A glycine, the one amino acid with no side chain, left an opening among the bulkier residues on a helical face of replication protein A from Bacilli. Beside it lay methionine, arginine and leucine, and a neighbouring helix added a mixture of charged, polar and oily groups. This surface was the target for an 85-residue minibinder. All the structures and binding effects described here were computed, and none was measured.

The target sequence was: MNDIREANIEDTKPNQPNHTDHLQKQSDEEALKHLELQEMPEDTKRYMNNFSAKEIQIIKSVILKAKRSFNDLYGEVYMLEDMDDELFTVLKRFKGIMVKKQEKLENMQGYLMRSILSELEEMRSTNMRRKNFENSPLNVFKS

The starting binder was: EEEEEEVDEEAVREAYRTIAYPQADLMDQGDEDGLSDEVIAEAFKEALSSLKGVSKKSIKRAAKIFFKGFDSGRKEKVFMSLVDS

This is the structural model for those sequences.
């Protein structure tokens, strides 16, 4: 039994003492971040730890929406693992812009969505070029 | 032999970007955000005015992809009503 201690003895009450709960809240946040990041690919997961647990929830939602929409829009079946480098690159750039503008993540979700979709479009374009060269010279003989 | 479809895939992608990119933050507020249908409709009318040269078929396909991603049935109904009017 290596799990978190079930010592939430006083947690059934609505009022929360501010002084004794700091360490508990830190531990709860790290557990929440771990849970939210389980399905993210490795480089993206590692970088997302630089965000708060609430921010991670929003970013994850935008990533999953973007992946689903991209696959539907382009008729693709990319998985999160297929786009790890692209997601990492977008998030690193996005974090810098968010800090520079001093904006809350909640107000920049549209920008993040556009950034992810644009990066995935470039990824797909590169993949399609490579696939065409590998599969057949017939793709160069257009009638 | 390749046949051209009436719905150009690039037109659908462009319509998606026009609909989705300005509206993503609006959709994140959910259906119970206190906005009236008229306010929502005004936001969508601006996007539709940018799509004047695009077929309704392309616009509707792009919209279905967008609203499916956000699971927002009320706002989808408002949008589709505007397209059909």
């Amino acid at each position: 039994m290596n799990d978190i201690r079930e010592a939430n003895i006083e947690d059934t009450k609505p009022n929360q003492p501010n002084h004794t709960d700091h360490l508990q809240k830190q531990s709860d946040e790290e557990a929440l971040k771990h849970l939210e990041l389980q399905e993210m690919p490795e480089d993206t997961k590692r970088y997302m730890n630089n965000f708060s647990a609430k921010e991670i929830q929003i970013i994850k939602s935008v990533i999953l929406k973007a992946k689903r929409s991209f696959n539907d829009l382009y008729g693709e079946v990319y998985m999160l693992e297929d786009m790890d480098d692209e997601l990492f690159t977008v998030l690193k750039r996005f974090k810098g812009i968010m800090v520079k503008k001093q904006e809350k993540l909640e107000n920049m979700q549209g920008y993040l969505m556009r950034s992810i979709l644009s990066e995935l479009e470039e990824m797909r374009s590169t993949n399609m070029r490579r696939k065409n060269f590998e599969n057949s010279p017939l793709n160069v003989f257009k009638s | 032999e390749e046949e051209e479809e009436e719905v150009d895939e690039e037109a659908v992608r462009e319509a998606y970007r026009t609909i989705a990119y300005p509206q993503a933050d609006l959709m994140d507020q959910g259906d119970e955000d206190g906005l009236s249908d008229e306010v929502i409709a005004e936001a969508f009318k601006e996007a539709l005015s940018s799509l004047k040269g695009v077929s309704k078929k392309s616009i509707k396909r792009a919209a279905k992809i967008f609203f499916k991603g956000f699971d927002s049935g009320r706002k989808e109904k408002v949008f589709m009503s505007l397209v059909d009017s």

The binder began with two helices against the target. On its second helix, Arg13 and Tyr16 lay against target Leu73, Arg17 paired with target Glu121, Tyr21 rested on target Arg114 and Leu117, and Asp28 reached target Lys65 and Gln109. Its fourth helix met the target between Lys65 and Leu73. Each round applied swaps to the binder and compared the result with the working design, the best one found up to then.

Round 1 combined E14A, Y21D and G69A, and ranked worse. The variant could not be placed on the target with confidence. Binder Tyr21 had covered target Arg114 and Leu117, a surface too broad for a short aspartate, and the backbone of binder Gly69 had hydrogen-bonded to target Arg68. Binder Glu14 had no lasting contact. The three effects could not be separated.

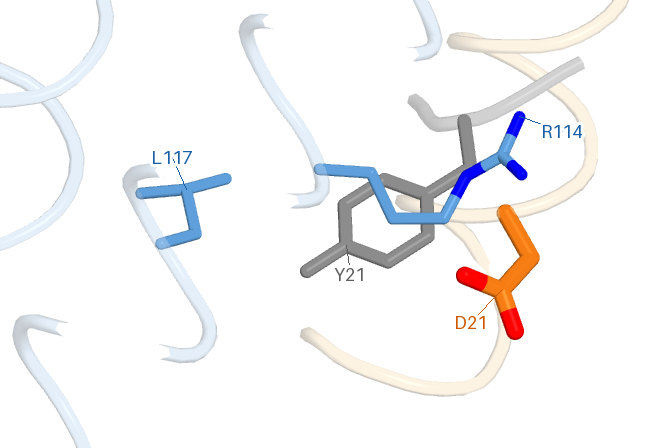
Y21D is shown beside target Arg114 and Leu117, with the old side chain gray, the new one orange and target residues blue. Only one of the repeated predictions is pictured each time, with dashes for its possible hydrogen bonds; the text follows the consensus of the predictions, so the two can differ.

Round 2 tried Y21T alone, which was predicted to weaken binding. Again no reliable pose emerged. Threonine is short and branches close to the backbone, so it probably could not reach across target Arg114 and Leu117 as the tyrosine had.

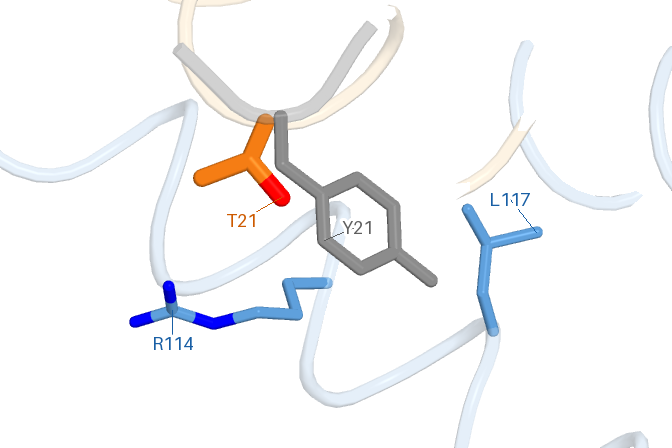
Y21T is shown with target Arg114 and Leu117.

In round 3, Y16H, D28F and I65R came out behind in the prediction, with the binder's position uncertain. Binder Tyr16 had hydrogen-bonded to target Ser69, Asp28 had formed a salt bridge with target Lys65, and Ile65 had leaned on target Ser69, Asp72 and Leu73. Phenylalanine cannot form a salt bridge, and arginine put a charge beside a leucine, but any of the three swaps could have been responsible.

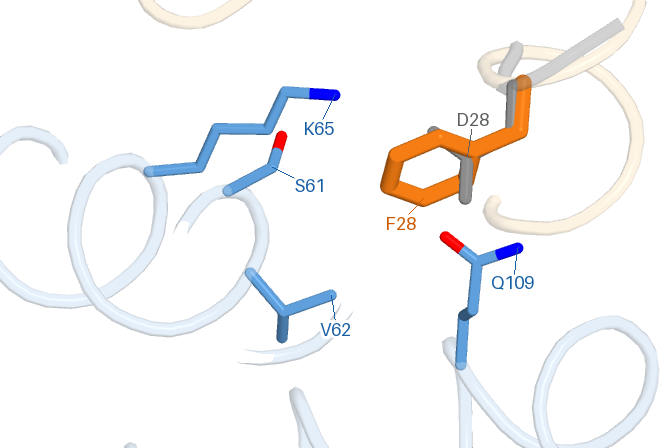
D28F, laid onto the earlier pose, is shown with target Lys65 and Gln109.

Round 4 brought A20M, A24F and D28E, and the variant was predicted to bind more tightly. Binder Ala24 had only grazed target Gly110, whereas Phe24 spread over Gly110, Met113, Arg114 and Leu117. A glycine on a helix leaves a shallow hollow, which plausibly suited the flat ring. Binder Met20 added a contact with target Leu117. Binder Glu28 gave up the links to target Lys65 and Gln109, touching Gly110 and hydrogen-bonding to the backbone of Tyr111 instead.

The pose also shifted. Binder Asp25 gained a salt bridge with target Arg114 and binder Phe70 reached target Met113, while binder Tyr16 and Ile65 stopped packing on target Ser69 and binder Tyr21 left target Leu117. The credit belonged to the three swaps jointly, and all entered the working design.

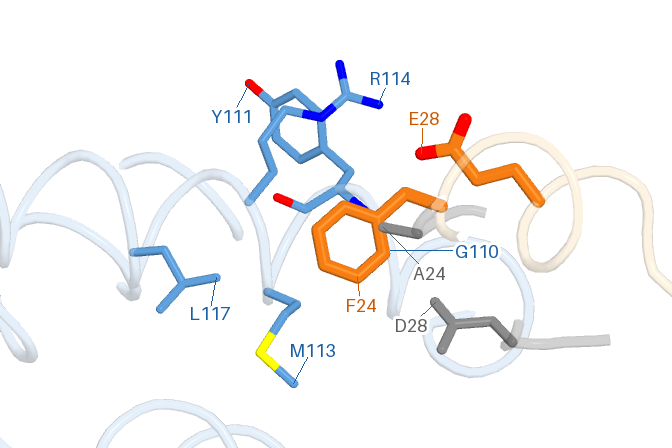
D28E and A24F are shown with target Gly110, Tyr111, Met113, Arg114 and Leu117, the old binder laid onto the new pose.

R13M, the sole swap of round 5, ranked far worse and left no dependable pose. Binder Arg13 had rested on target Leu73 and Tyr74, close to the like charge of target Arg124. Removing that repulsion might have seemed helpful. Arginine's long stem and flat tip may have fitted the leucine and the aromatic ring particularly well, though the contacts did not explain so large a loss.

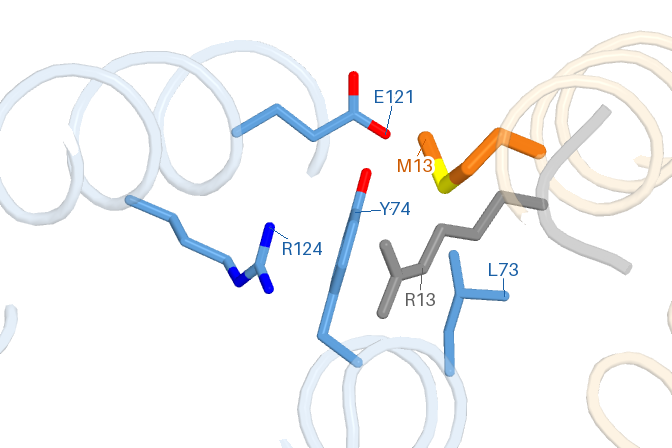
R13M is shown with target Leu73, Tyr74 and Arg124.

In round 6, Y16F was predicted to weaken binding greatly, and the binder no longer settled in a clear position. Phenylalanine kept the ring that had touched target Leu73 but lacked the hydroxyl. This suggested that the hydrogen bond to target Ser69 helped fix the binder in place.

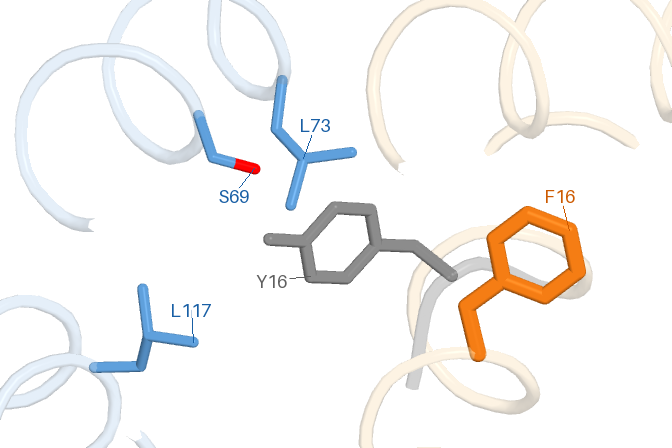
Y16F, laid onto the earlier pose, is shown with target Ser69 and Leu73.

Round 7 joined R17Q, Y21W and K68Y, and fell far behind in the prediction, without a trustworthy pose. Two salt bridges became impossible at once: binder Arg17 to target Glu121, and binder Lys68 to target Asp72. Arg17 had also hydrogen-bonded to target Tyr74. Lost charge pairing was a plausible cause, as was the bulk of tryptophan beside target Arg114.

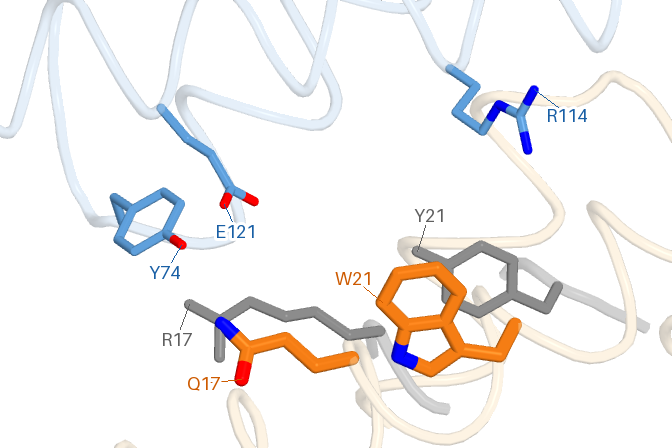
R17Q and Y21W are shown with target Tyr74, Arg114 and Glu121.

With R13M, Y21Q and I65M, the round 8 variant was predicted to bind far more weakly. Its placement was unresolved. Since R13M alone had done comparable harm, little could be learned about glutamine beside target Arg114, or about methionine replacing the isoleucine on target Asp72 and Leu73.

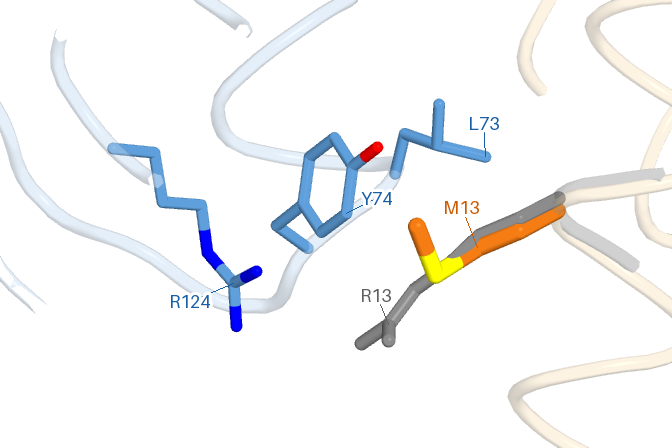
R13M, laid onto the earlier pose, is shown with target Leu73, Tyr74 and Arg124.

Round 9 tested R13Y, Y16Q and I65V, which ranked far worse and yielded no convincing complex. All three original binder residues had touched target Leu73. Changing them together probably disrupted the enclosure of that leucine, and glutamine may not have reproduced the tyrosine's bond to target Ser69.

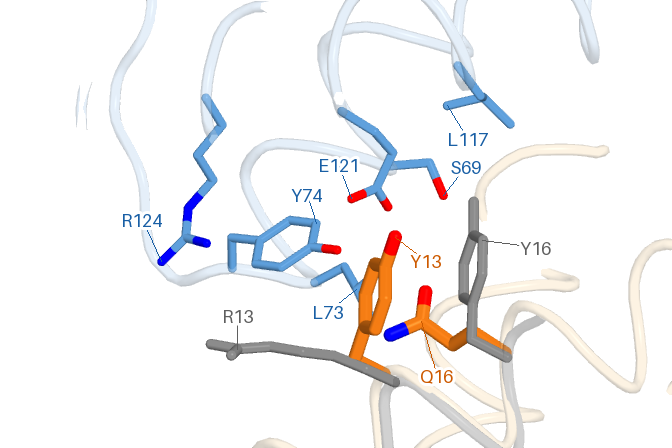
R13Y and Y16Q, laid onto the earlier pose, are shown with target Ser69, Leu73 and Tyr74.

M20L, F24I and D25E, in round 10, came out far behind in the prediction. The pose became uncertain even though each swap kept its residue's oily or acidic character. Binder Met20 had touched target Leu117, Phe24 had covered the patch around target Gly110, and Asp25 had paired with target Arg114. Shape and reach seemed to matter here, although no single swap could be blamed.

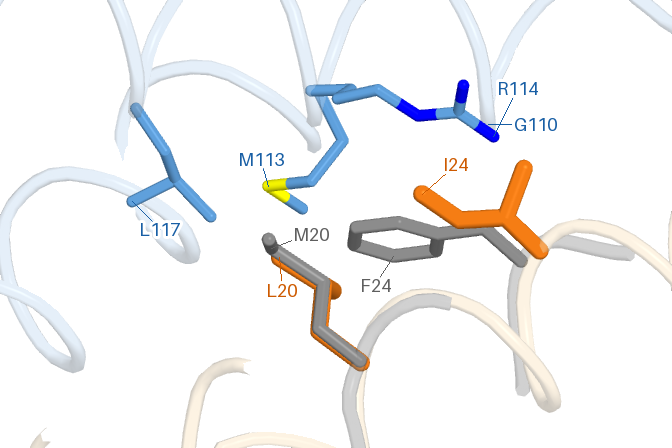
F24I and M20L, laid onto the earlier pose, are shown with target Gly110, Met113, Arg114 and Leu117.

Round 11 introduced Y21E, E28D and A43T, which together were predicted to strengthen binding. Binder Tyr21 had by then touched only target Arg114, while Glu21 lay against both Arg114 and Leu117. Glutamate reaches farther than the aspartate and threonine tried earlier, and its charge complements arginine, which may explain why it was accommodated. The restored binder Asp28 hydrogen-bonded to target Gln109 in place of the glutamate's contacts with Gly110 and Tyr111. Binder Thr43 made no persistent contact.

Elsewhere, binder Arg13 gained a hydrogen bond to the backbone of target Leu73, and binder Tyr16 packed on target Ser69 again. All three swaps were carried forward, their separate contributions unknown.

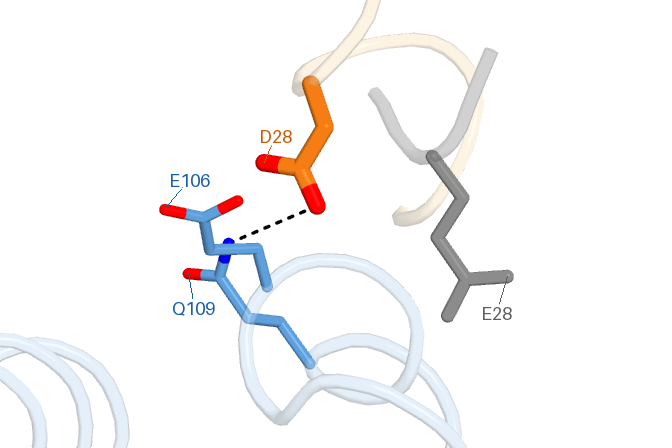
E28D is shown with target Glu106 and Gln109, the old binder laid onto the new pose.

Round 12 made the single swap Q23A, and it ranked far better. Neither residue held a steady contact with the target. Binder Asp28, however, now nestled against target Asn107 and Met108 and hydrogen-bonded to the backbone of Gln109, while the two contacts just gained by Arg13 and Tyr16 disappeared. Alanine favors helices and may have steadied or repositioned the binder's second helix, but the contacts alone did not account for the size of the gain. Ala23 joined the working design.

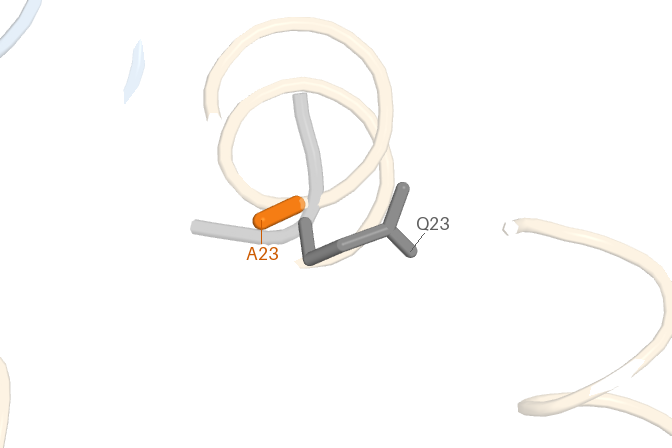
Q23A is shown, with no target residue near enough to be drawn.

In round 13, Y16F, F24A and K77E were predicted to weaken binding severely. No clear pose survived. The variant lacked both the hydroxyl directed at target Ser69 and the ring over target Gly110, while binder Lys77 had made no regular contact. The earlier result for Y16F alone meant that the loss could not be assigned to F24A.

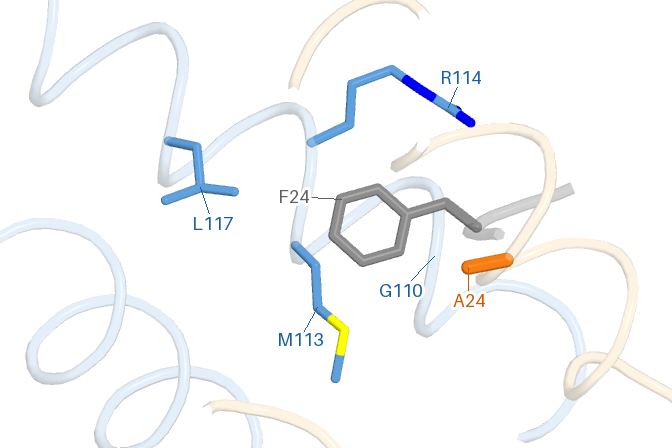
F24A, laid onto the earlier pose, is shown with target Gly110, Met113, Arg114 and Leu117.

Round 14 tried F24M, which ranked worse. Methionine still touched target Gly110, Met113 and Arg114 but missed Leu117. With only this position changed, the result suggested that a broad, rigid ring covered the patch better than a narrow, flexible chain.

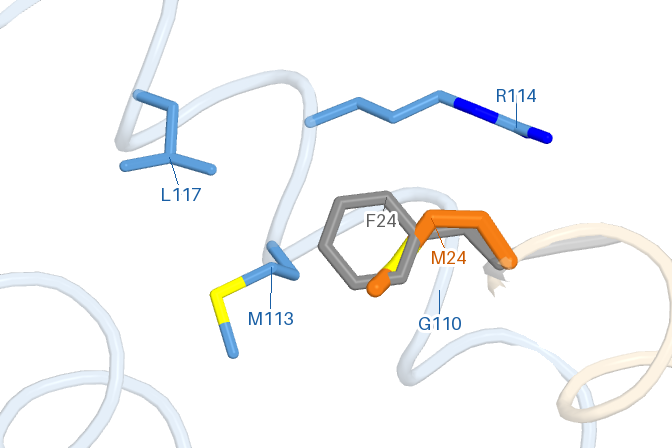
F24M is shown with target Gly110, Met113, Arg114 and Leu117.

Round 15 returned to Y16F alone, and the variant was predicted to bind much more weakly. The pose was again indeterminate. The changes accumulated elsewhere had apparently not made the hydrogen bond to target Ser69 dispensable.

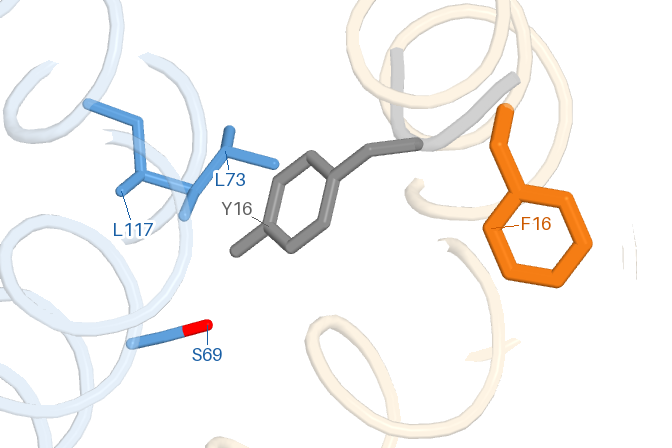
Y16F, laid onto the earlier pose, is shown with target Ser69, Leu73 and Leu117.

R13P, Y16F and D71E made up round 16 and came out far behind in the prediction, with no secure placement. Besides the missing tyrosine hydroxyl, a helix-disrupting proline replaced the arginine on target Leu73 and Tyr74. Binder Asp71, in a loop, had formed a salt bridge with target Lys65, and the effect of lengthening it was obscured by the other swaps.

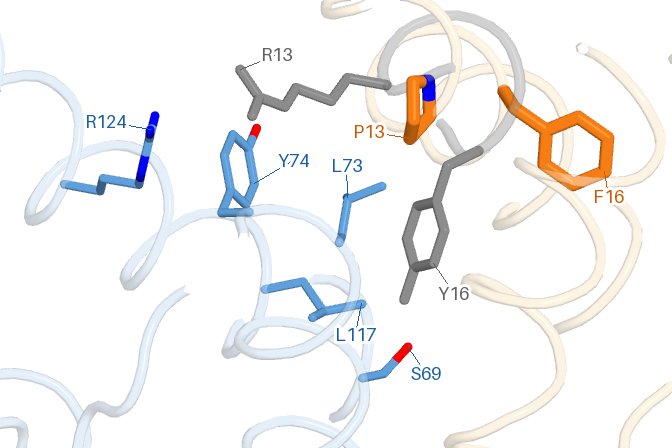
R13P and Y16F, laid onto the earlier pose, are shown with target Ser69, Leu73 and Tyr74.

In round 17, F70L ranked about level with the working design. Binder Phe70 had touched target Lys65, Ala66, Ser69 and Met113, and leucine kept only Met113. Binder Met27 gained a contact with target Gly110, while binder Glu21 stopped packing on target Arg114. A smaller hydrophobic residue thus seemed adequate here, but it offered no advantage and Phe70 stayed.

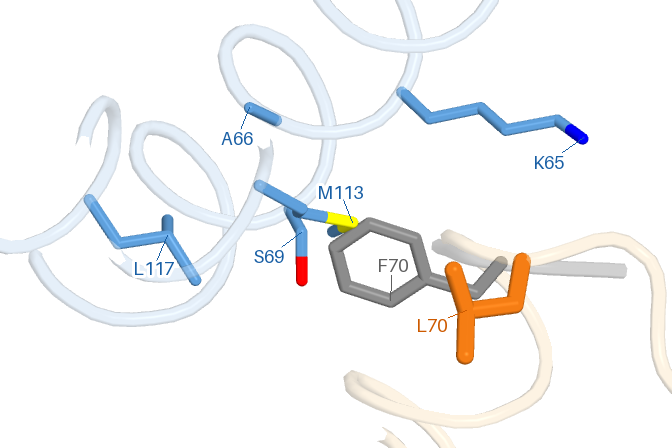
F70L is shown with target Lys65, Ala66, Ser69 and Met113.

Round 18 combined R13P, F24A and S58N, and ranked far worse. The complex could not be modelled with confidence. The swaps removed the arginine from target Leu73 and Tyr74 and the ring from the hollow at target Gly110, and either loss might have sufficed. Binder Ser58 had no stable contact to lose.

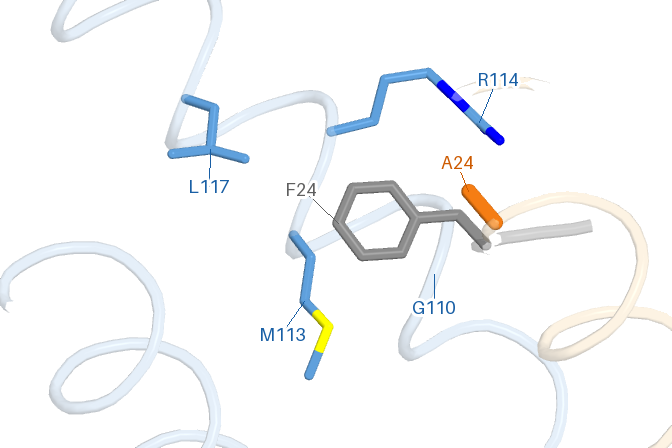
F24A, laid onto the earlier pose, is shown with target Gly110, Met113, Arg114 and Leu117.

In round 19, F66K was predicted to weaken binding sharply, leaving the pose undefined. Binder Phe66 had only brushed target Ser69, so direct contacts did not explain the result. The ring may have supported the binder's own fold, where a charged lysine would have been a poor substitute.

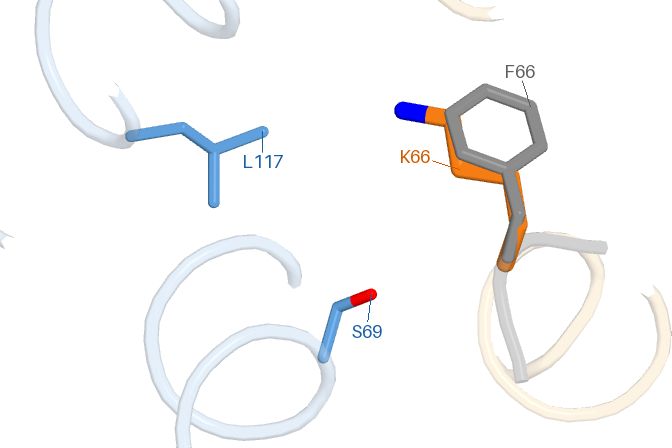
F66K, laid onto the earlier pose, is shown with target Ser69 and Leu117.

The best design overall came from round 12. It carried A20M, Y21E, Q23A, A24F and A43T, with position 28 back at its original aspartate. It ranked far better than the start, and its interface was predicted with confidence.

Its sequence was: EEEEEEVDEEAVREAYRTIMEPAFDLMDQGDEDGLSDEVIAETFKEALSSLKGVSKKSIKRAAKIFFKGFDSGRKEKVFMSLVDS

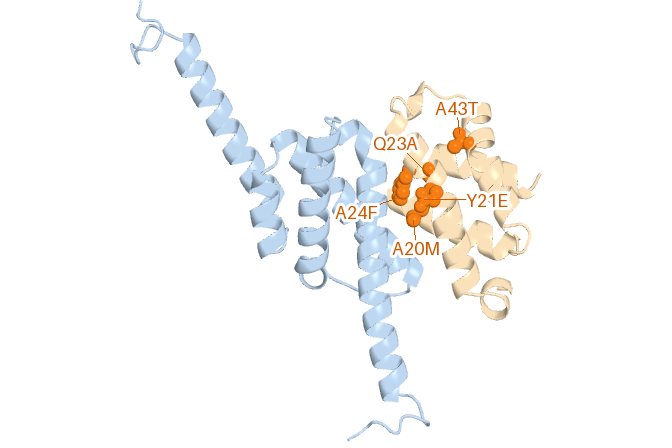
The final complex is shown with the target pale blue, the binder pale orange and the side chains that differ from the start as orange spheres.

The predictions favored a binder that covered two hydrophobic patches and surrounded them with polar partners. At target Leu73 and Tyr74, they favored binder Arg13, despite the nearby target Arg124, and Tyr16, with its hydroxyl bonded to target Ser69. Over target Gly110, Met113, Arg114 and Leu117, they favored a broad aromatic ring at binder position 24. Position 70 accepted either phenylalanine or leucine against target Met113.

The supporting contacts were less directly tested. Binder Ile65 lay against target Leu73, and binder Arg17 paired with target Glu121. Acidic binder residues met the target's positive charges, with Glu21 and Asp25 at Arg114 and Asp71 at Lys65, while binder Asp28 hydrogen-bonded to the target backbone from Gln109 to Tyr111. Away from the main contacts, the predictions favored alanine at binder position 23 and phenylalanine at 66. They argued against methionine at 13 or 24, loss of the hydroxyl at 16, threonine at 21 and lysine at 66.